The target was polyhydroxyalkanoic acid synthase from Alphaproteobacteria.

Target sequence: MAKPLVVVIPHQLGLAEAHRRLDGGIGEAKALLQKAGLSMADASWEGERLSFVVGALNQKVDGHIDVAEDTVRVEVNLPRILSLFASKVQQVIGHNGTKLLTKK

Starting minibinder sequence: SEEELKRRLRREFRRMARRIRRSIERAIRRLEERGDEKSREKARRLRELREMLSDLEELFREREGNMSVRELIEYIVVLIEMRRARRFILAQ

In silico complex, binder last:
């Protein structure tokens, strides 16, 4: 019974700007994953939810990002063998998400 | 050569996985001999880790001849993390 990894990132951008920054960051995220030997097979919006799939160790890691007016909620379904990295994944998501969603 | 490096990395993966499995199994036996609640919980967590190790070994076998050096290193990194997890479980 695997629990999803959840990271909530507060922001002060409002819905439209947060959505725009996340959408604009997809290409860079794909490039970074490819350098690490990973792939992002799908990333698509349905309303304010960005759904994604990343390949690792011949496993599909899926999740979504829900964009709201003052928060972004990231949910990742880690396979059992990758749950060992949950804290590291949470840290990376929180750090990079905060950077992306901070006014500059 | 790159092919020789790949052969060495595959051997290292197999050697490490075997050592980790033996270490987990020894720890489980010792914990089950103690029989107290804390030891049984640790043994349960180690059995879960053993299952994860088996899953990783199966994935490795399916891809063994078709991995880059980078992919081989990724599998070894997961083994290193499993070894760390074993130590953490025992230390609690």

All structures and binding outcomes described here were computed, not measured.

## Candidate 1: E51D

E51D shortened the binder's Glu51, which formed a salt bridge from helix 2 to the target's Arg80. The change left an about equally good binder in the prediction, and the starting design remained the baseline. Asp51 only grazed Arg80, suggesting that a full salt bridge was dispensable when the negative charge stayed nearby.

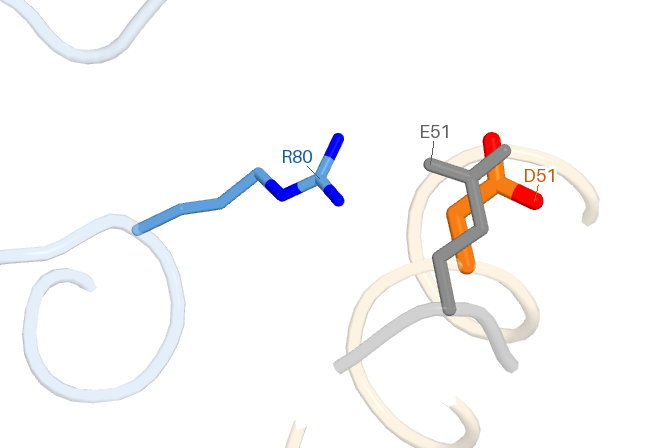
E51D beside the target's Arg80, with the old side chain gray, the new one orange and target residues blue. Here and below, any dashes link polar atoms that lie close in one sampled model; only those that persist from model to model count as bonds in the text.

## Candidate 2: E74F

E74F put an aromatic ring in helix 3, where the binder's Glu74 had only brushed the target's Leu57. Predicted binding rose sharply, and this became the baseline. Phe74 packed against the target's Leu38, Leu57 and Leu82. These leucines probably offered a hydrophobic pocket that rewarded burying a ring and had little to offer a carboxylate.

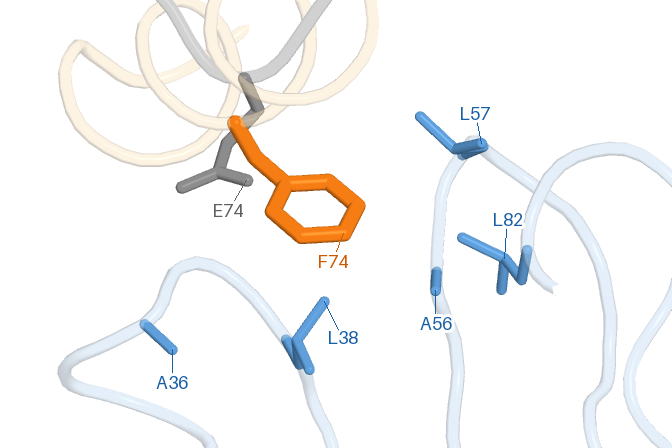
E74F among the target's Ala36, Leu38, Ala56, Leu57 and Leu82.

## Candidate 3: R70N and E71Q

R70N and E71Q removed two charges from helix 3. The binder's Arg70 had rested on the target's Lys35, while Glu71 scarcely reached its Gly37. The resulting binder was a stronger predicted hit, and both changes were kept. Asn70 hydrogen-bonded to the Lys35 backbone, and Gln71 settled against Gly37. Either contact, or less repulsion near the lysine, could have contributed.

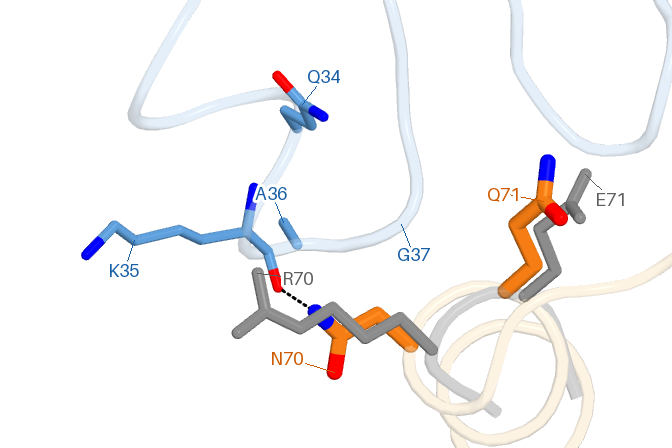
R70N and E71Q beside the target's Gln34, Lys35, Ala36 and Gly37.

## Candidate 4: L59W

L59W enlarged the binder's Leu59, a helix 2 residue lying against the target's Gln59. The variant was expected to bind on par with the baseline and was not adopted. Trp59 reached the target's Leu57, Asn58, Gln59 and Ile81, and the binder's Val78 and Met82 also gained contact with Ile81. The contacts did not explain why this extra packing brought no benefit.

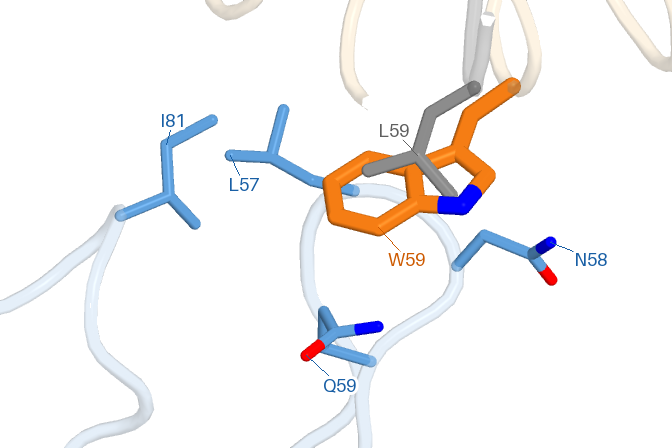
L59W with the target's Leu57, Asn58, Gln59 and Ile81.

## Candidate 5: L59W, R63N and E81A

Here L59W came with R63N and E81A. The binder's Leu59 and Arg63 had touched the target's Gln59 and Asn58, respectively. Glu81, in helix 3, had lain against the target's Leu84 and Phe85 and paired with its Lys88. Carrying these changes, the binder was predicted to attach less firmly, so the baseline stood. The pose shifted: Trp59 met the target's Phe85, Lys88 and Val89, while Asn63 and Ala81 made no lasting contact. Losing the old contacts may have let the tryptophan settle elsewhere.

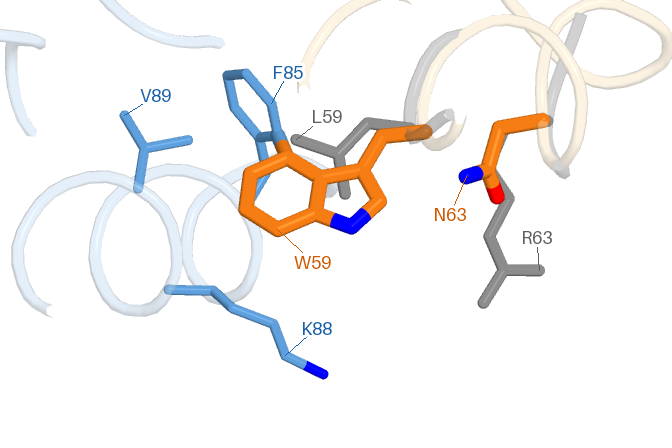
L59W and R63N with the target's Phe85, Lys88 and Val89, the old binder overlaid on the new pose.

## Candidate 6: M52W and N70Q

M52W enlarged the binder's Met52, which lay in helix 2 against the target's Arg80, Ile81 and Leu84. N70Q lengthened the side chain bonded to the target's Lys35 backbone. The pair left a much weaker predicted binder and was dropped. Trp52 lost Ile81, and Gln70 lost the hydrogen bond, merely skimming the target's Lys35 to Gly37. Either position may have been sensitive to size.

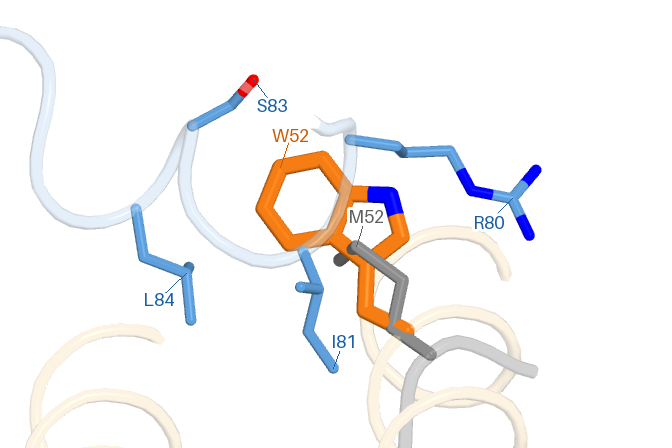
M52W with the target's Arg80, Ile81, Ser83 and Leu84.

## Candidate 7: V78I

V78I added one carbon to the binder's Val78, seated in helix 3 against the target's Leu57 and Phe85. Computed binding went down, and valine stayed. Ile78 kept both partners and added the target's Ile81, but the binder's Glu81 came away from the target's Leu84. The extra bulk possibly wedged the surfaces apart.

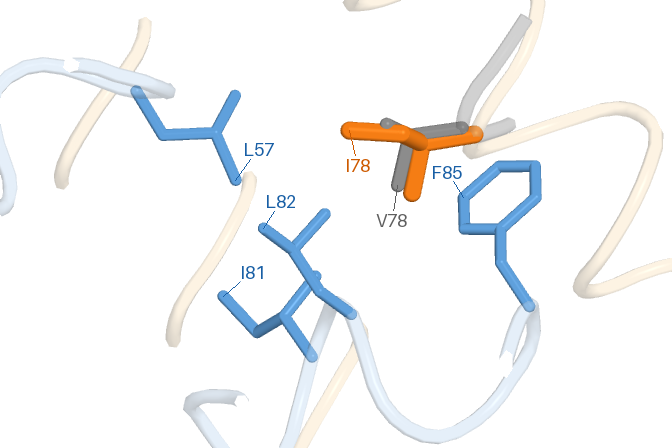
V78I among the target's Leu57, Ile81, Leu82 and Phe85.

## Candidate 8: E81S and M82K

E81S and M82K altered neighbors in helix 3. The binder's Glu81 and Met82 had both touched the target's Leu84, with Glu81 also engaging its Phe85 and Lys88. This binder was a far weaker predicted hit and was set aside. No reliable pose emerged. A lysine charge beside hydrophobic surface was a plausible cost, though it could not be separated from the loss of glutamate.

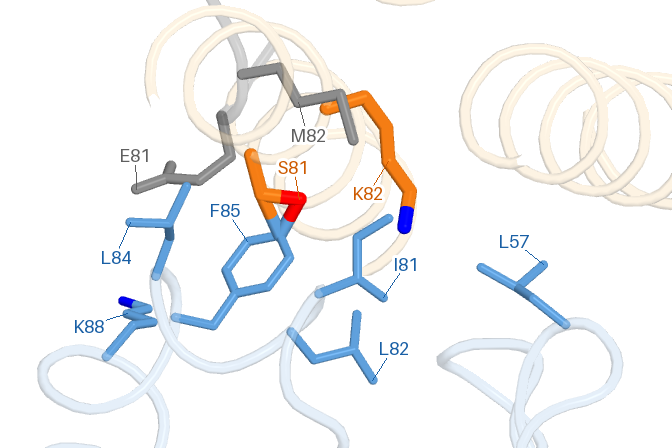
E81S and M82K with target residues including Ile81, Leu84, Phe85 and Lys88.

## Candidate 9: L56N, Q71L and F74E

L56N replaced the binder's Leu56, in helix 2 against the target's Leu57 and Ile81. Q71L altered the residue on the target's Gly37, and F74E removed the ring from the leucine pocket. The variant was expected to bind far more weakly, and the baseline held. It could not be placed with confidence, probably because two hydrophobic contact residues had turned polar.

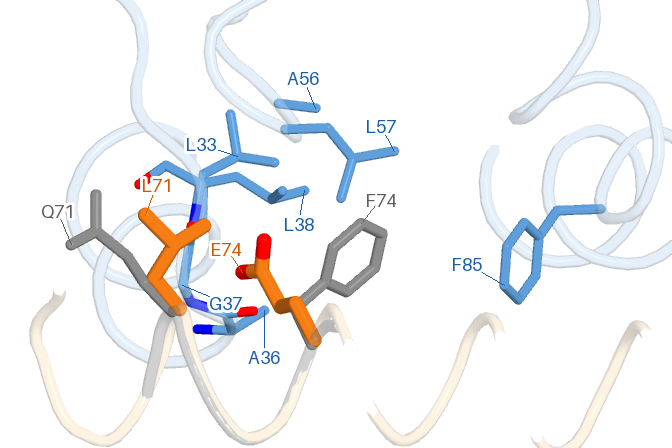
F74E and Q71L, overlaid on the earlier pose, near the target's Gly37, Leu38, Leu57 and Phe85.

## Candidate 10: M52I

M52I introduced a branched side chain where the binder's Met52 touched the target's Arg80, Ile81 and Leu84. With it, the binder was predicted to hold less firmly, so methionine stayed. Ile52 kept the same partners, but the binder's Gln71 lost its packing against the target's Gly37. Flexible methionine may have allowed a seating that stiffer isoleucine disturbed.

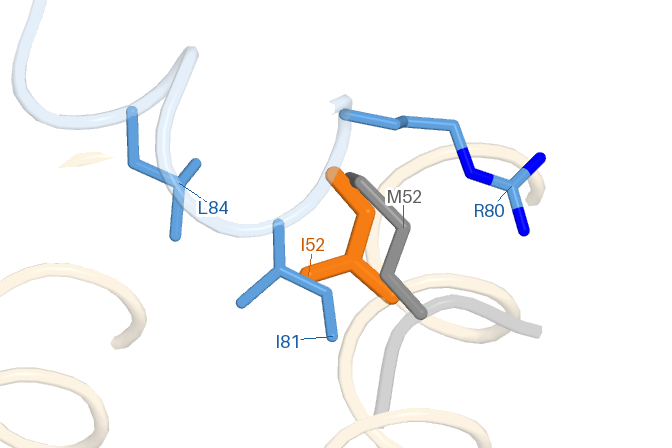
M52I with the target's Arg80, Ile81 and Leu84.

## Candidate 11: L59W, M67L and V77K

L59W was combined with M67L and V77K. The binder's Leu59 had touched the target's Gln59, its loop residue Met67 had no stable partner, and Val77 in helix 3 had rested on the target's Phe85. These changes left a stronger predicted binder, and all entered the baseline.

Trp59 spread over the target's Leu57, Asn58, Gln59 and Ile81, Leu67 stayed unengaged, and Lys77 only grazed Phe85. The binder's Phe74 gained Phe85, and its Val78 and Met82 gained Ile81, while its Arg63 loosened from Asn58. Since L59W alone had been neutral, the gain presumably needed at least one of the other changes.

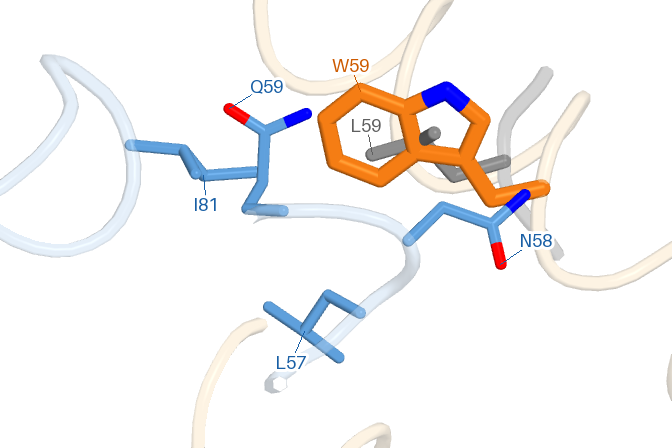
L59W beside the target's Leu57, Asn58, Gln59 and Ile81.

## Candidate 12: W59Y, F74Y and V78M

W59Y, F74Y and V78M altered binder residues that converged on the target's Leu57 and covered neighbors including its Ile81 and Phe85. Modelled binding fell steeply, and none was kept. No dependable pose was found to show why. Burying a hydroxyl among leucines and crowding position 78 were both possible costs.

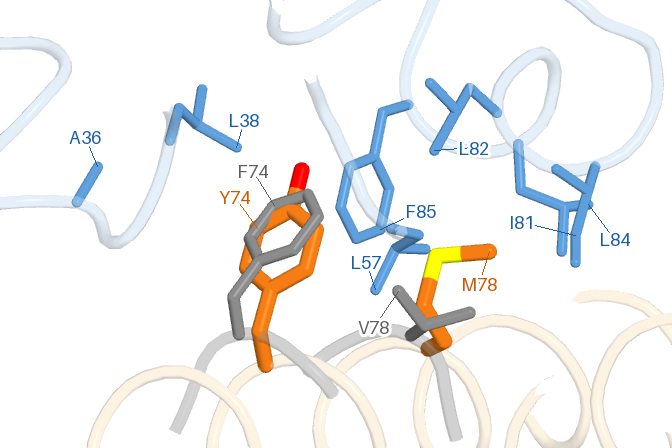
F74Y and V78M with target residues including Leu38, Leu57, Ile81, Leu82 and Phe85.

## Candidate 13: E12R, N66R and E81A

E12R and N66R changed binder residues in helices 1 and 2 that had no regular target contact, while E81A removed the salt bridge to the target's Lys88. This binder was a comparable predicted hit, and the baseline was retained. Neither arginine engaged the target, and Ala81 still touched its Leu84 and Phe85. The binder's Arg63 regained the target's Asn58, while Phe74 lost Phe85. The salt bridge appeared dispensable in this setting.

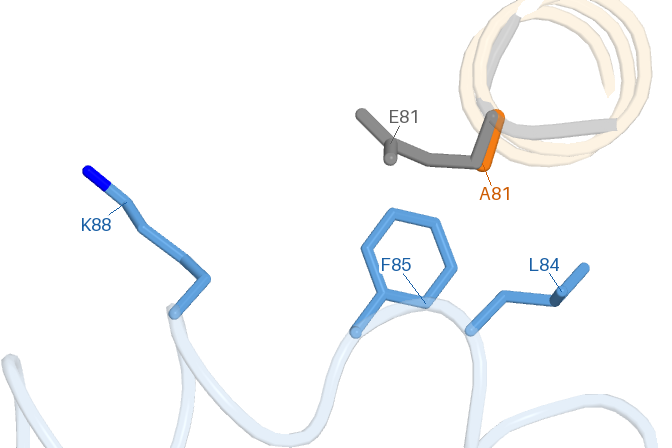
E81A with the target's Leu84, Phe85 and Lys88.

## Candidate 14: R63L and F74W

R63L replaced the binder's Arg63, in glancing contact with the target's Asn58, and F74W enlarged the ring in the leucine pocket. The predicted outcome was a large loss of affinity, and both were discarded. Leu63 remained peripheral. Trp74 hydrogen-bonded to the target's Ala36 backbone and kept its Leu38 and Phe85, but lost Leu57 and Leu82. The binder's Leu56 and Asn70 also lost packing. The indole was probably too large to sit as phenylalanine had.

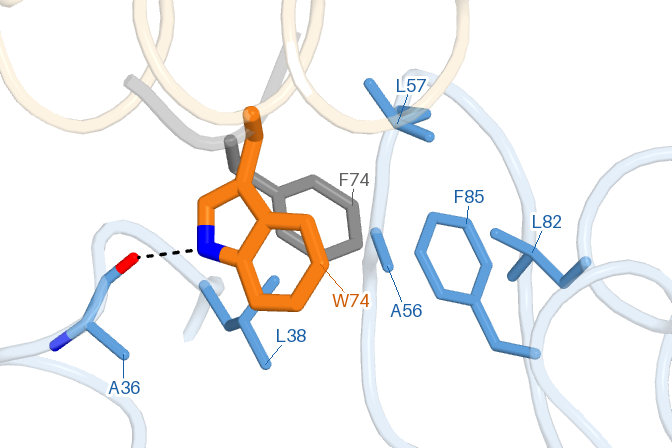
F74W among the target's Ala36, Leu38, Ala56, Leu57, Leu82 and Phe85.

## Candidate 15: Y75W

Y75W enlarged the binder's Tyr75, which leaned from helix 3 onto the target's Leu57. The variant was expected to bind much more weakly than the baseline, so tyrosine stayed. Its pose was too uncertain to interpret, but the broader ring may not have fitted, and the hydroxyl may have been missed.

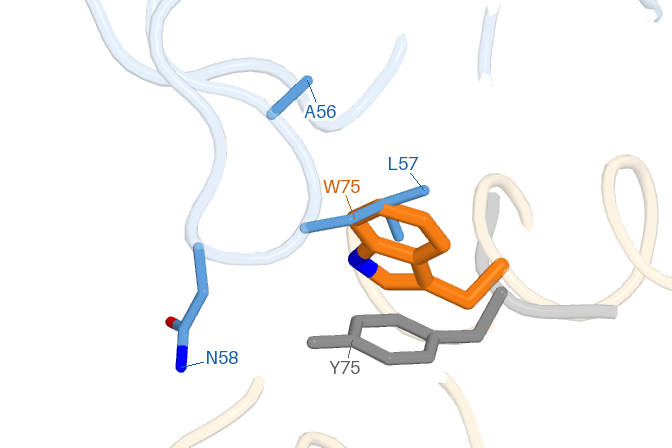
Y75W, overlaid on the earlier pose, beside the target's Ala56, Leu57 and Asn58.

## Candidate 16: E51R, R63Y and E81S

E51R and E81S replaced the binder glutamates paired with the target's Arg80 and Lys88, and R63Y altered the residue brushing its Asn58. Carrying these, the binder was predicted to attach far less firmly, and the baseline stood. Tyr63 hydrogen-bonded to Asn58, while Ser81 kept only the target's Phe85, which Phe74 lost. Arg51 sat close to Arg80, making repulsion a likely contributor even though the binder's Glu48 took over the salt bridge.

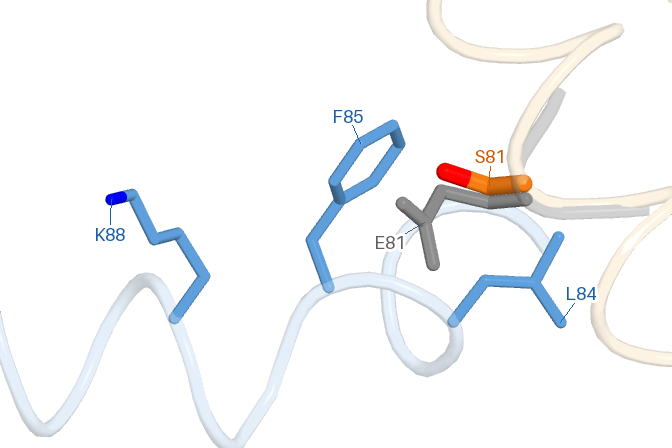
E81S with the target's Leu84, Phe85 and Lys88.

## Candidate 17: L56N, F74L and M82F

L56N, F74L and M82F changed the binder's hydrophobic face. Leu56 had touched the target's Leu57 and Ile81, Phe74 its leucine pocket, and Met82 its Ile81 and Leu84. Predicted binding dropped far below the baseline, and the set was rejected. Asn56 lost Leu57, Leu74 missed the target's Leu82 and Phe85, and Phe82 kept methionine's partners. The binder's Trp59 and Val78 also lost contacts, though Met52 and Arg63 gained some. Thinner packing at the center was the likely cause.

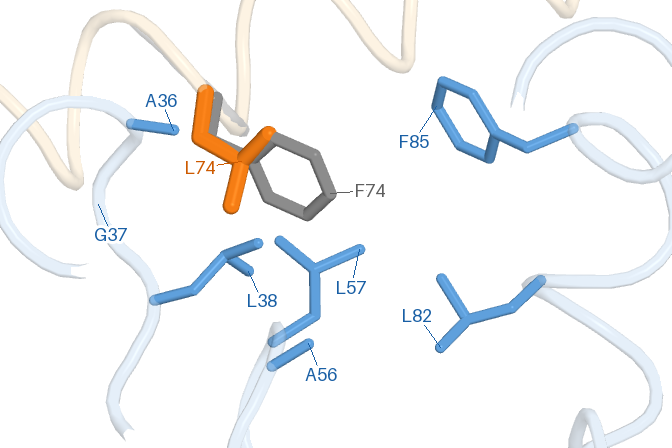
F74L with target residues including Leu38, Leu57, Leu82 and Phe85.

## Candidate 18: E51S and Y75F

E51S removed the binder's charge opposite the target's Arg80, and Y75F took the hydroxyl from the ring on the target's Leu57. This binder was a weaker predicted hit and was not kept. Ser51 hydrogen-bonded to Arg80, and Phe75 still lay on Leu57. A neutral hydrogen bond perhaps replaced the charge pair poorly, although the missing tyrosine hydroxyl could also have mattered.

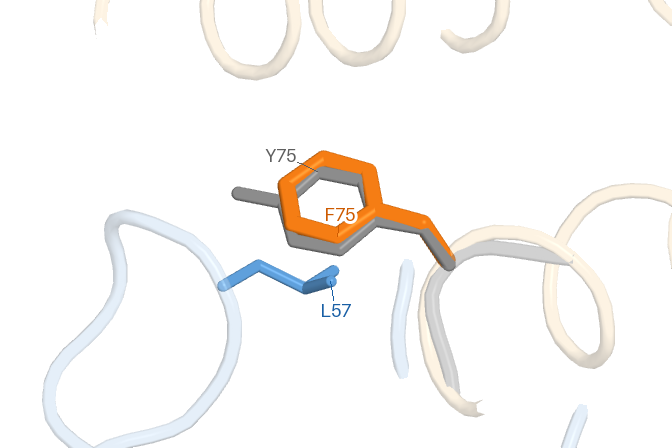
Y75F beside the target's Leu57.

## Candidate 19: E51L and E81K

E51L and E81K replaced the binder's salt bridge partners for the target's Arg80 and Lys88. The predicted outcome was a loss of affinity, leaving the baseline unchanged. Leu51 made no lasting contact, and the binder's Glu48 paired with Arg80 instead. Lys81 still touched the target's Leu84 and Phe85, but the binder's Met82 lost Leu84. Removing two acids and adding a base probably suited this positively charged edge poorly.

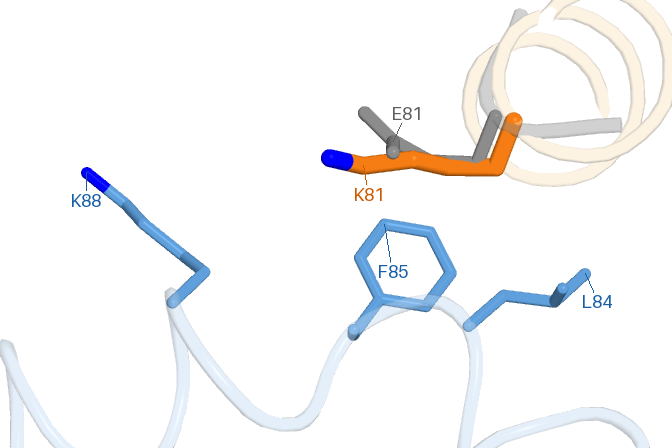
E81K with the target's Leu84, Phe85 and Lys88.

## The resulting design and the target's preferences

Candidate 11 was the best overall, carrying L59W, M67L, R70N, E71Q, E74F and V77K. It was predicted to bind far better than the start, with a confidently modelled interface.

Final sequence: SEEELKRRLRREFRRMARRIRRSIERAIRRLEERGDEKSREKARRLRELREMLSDLEEWFREREGNLSVNQLIFYIKVLIEMRRARRFILAQ

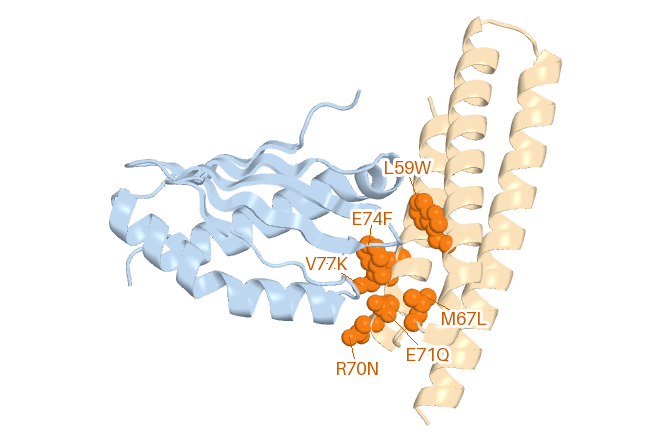
The final complex, with the target pale blue, the binder pale orange and side chains that differ from the start as orange spheres.

Above all, the predictions favored phenylalanine at binder position 74, against the target's Leu38, Leu57, Leu82 and Phe85. Around it, single changes supported a flexible Met52, a compact Val78 and Tyr75 over tryptophan. The binder's Leu56, Trp59 and Met82 completed the hydrophobic cover of the target's Leu57, Ile81 and Leu84, although their support came only from combined changes.

At the rim, the predictions favored the binder's neutral Asn70 and Gln71 beside the target's Lys35 and Gly37, and an acid at position 51 facing its Arg80. Position 81 tolerated alanine in one combination, while candidates with serine or lysine there fared worse. The predictions argued against extra bulk at positions 74, 75 and 78, polar replacements in the hydrophobic face, and positive charge opposite the target's Arg80 or Lys88.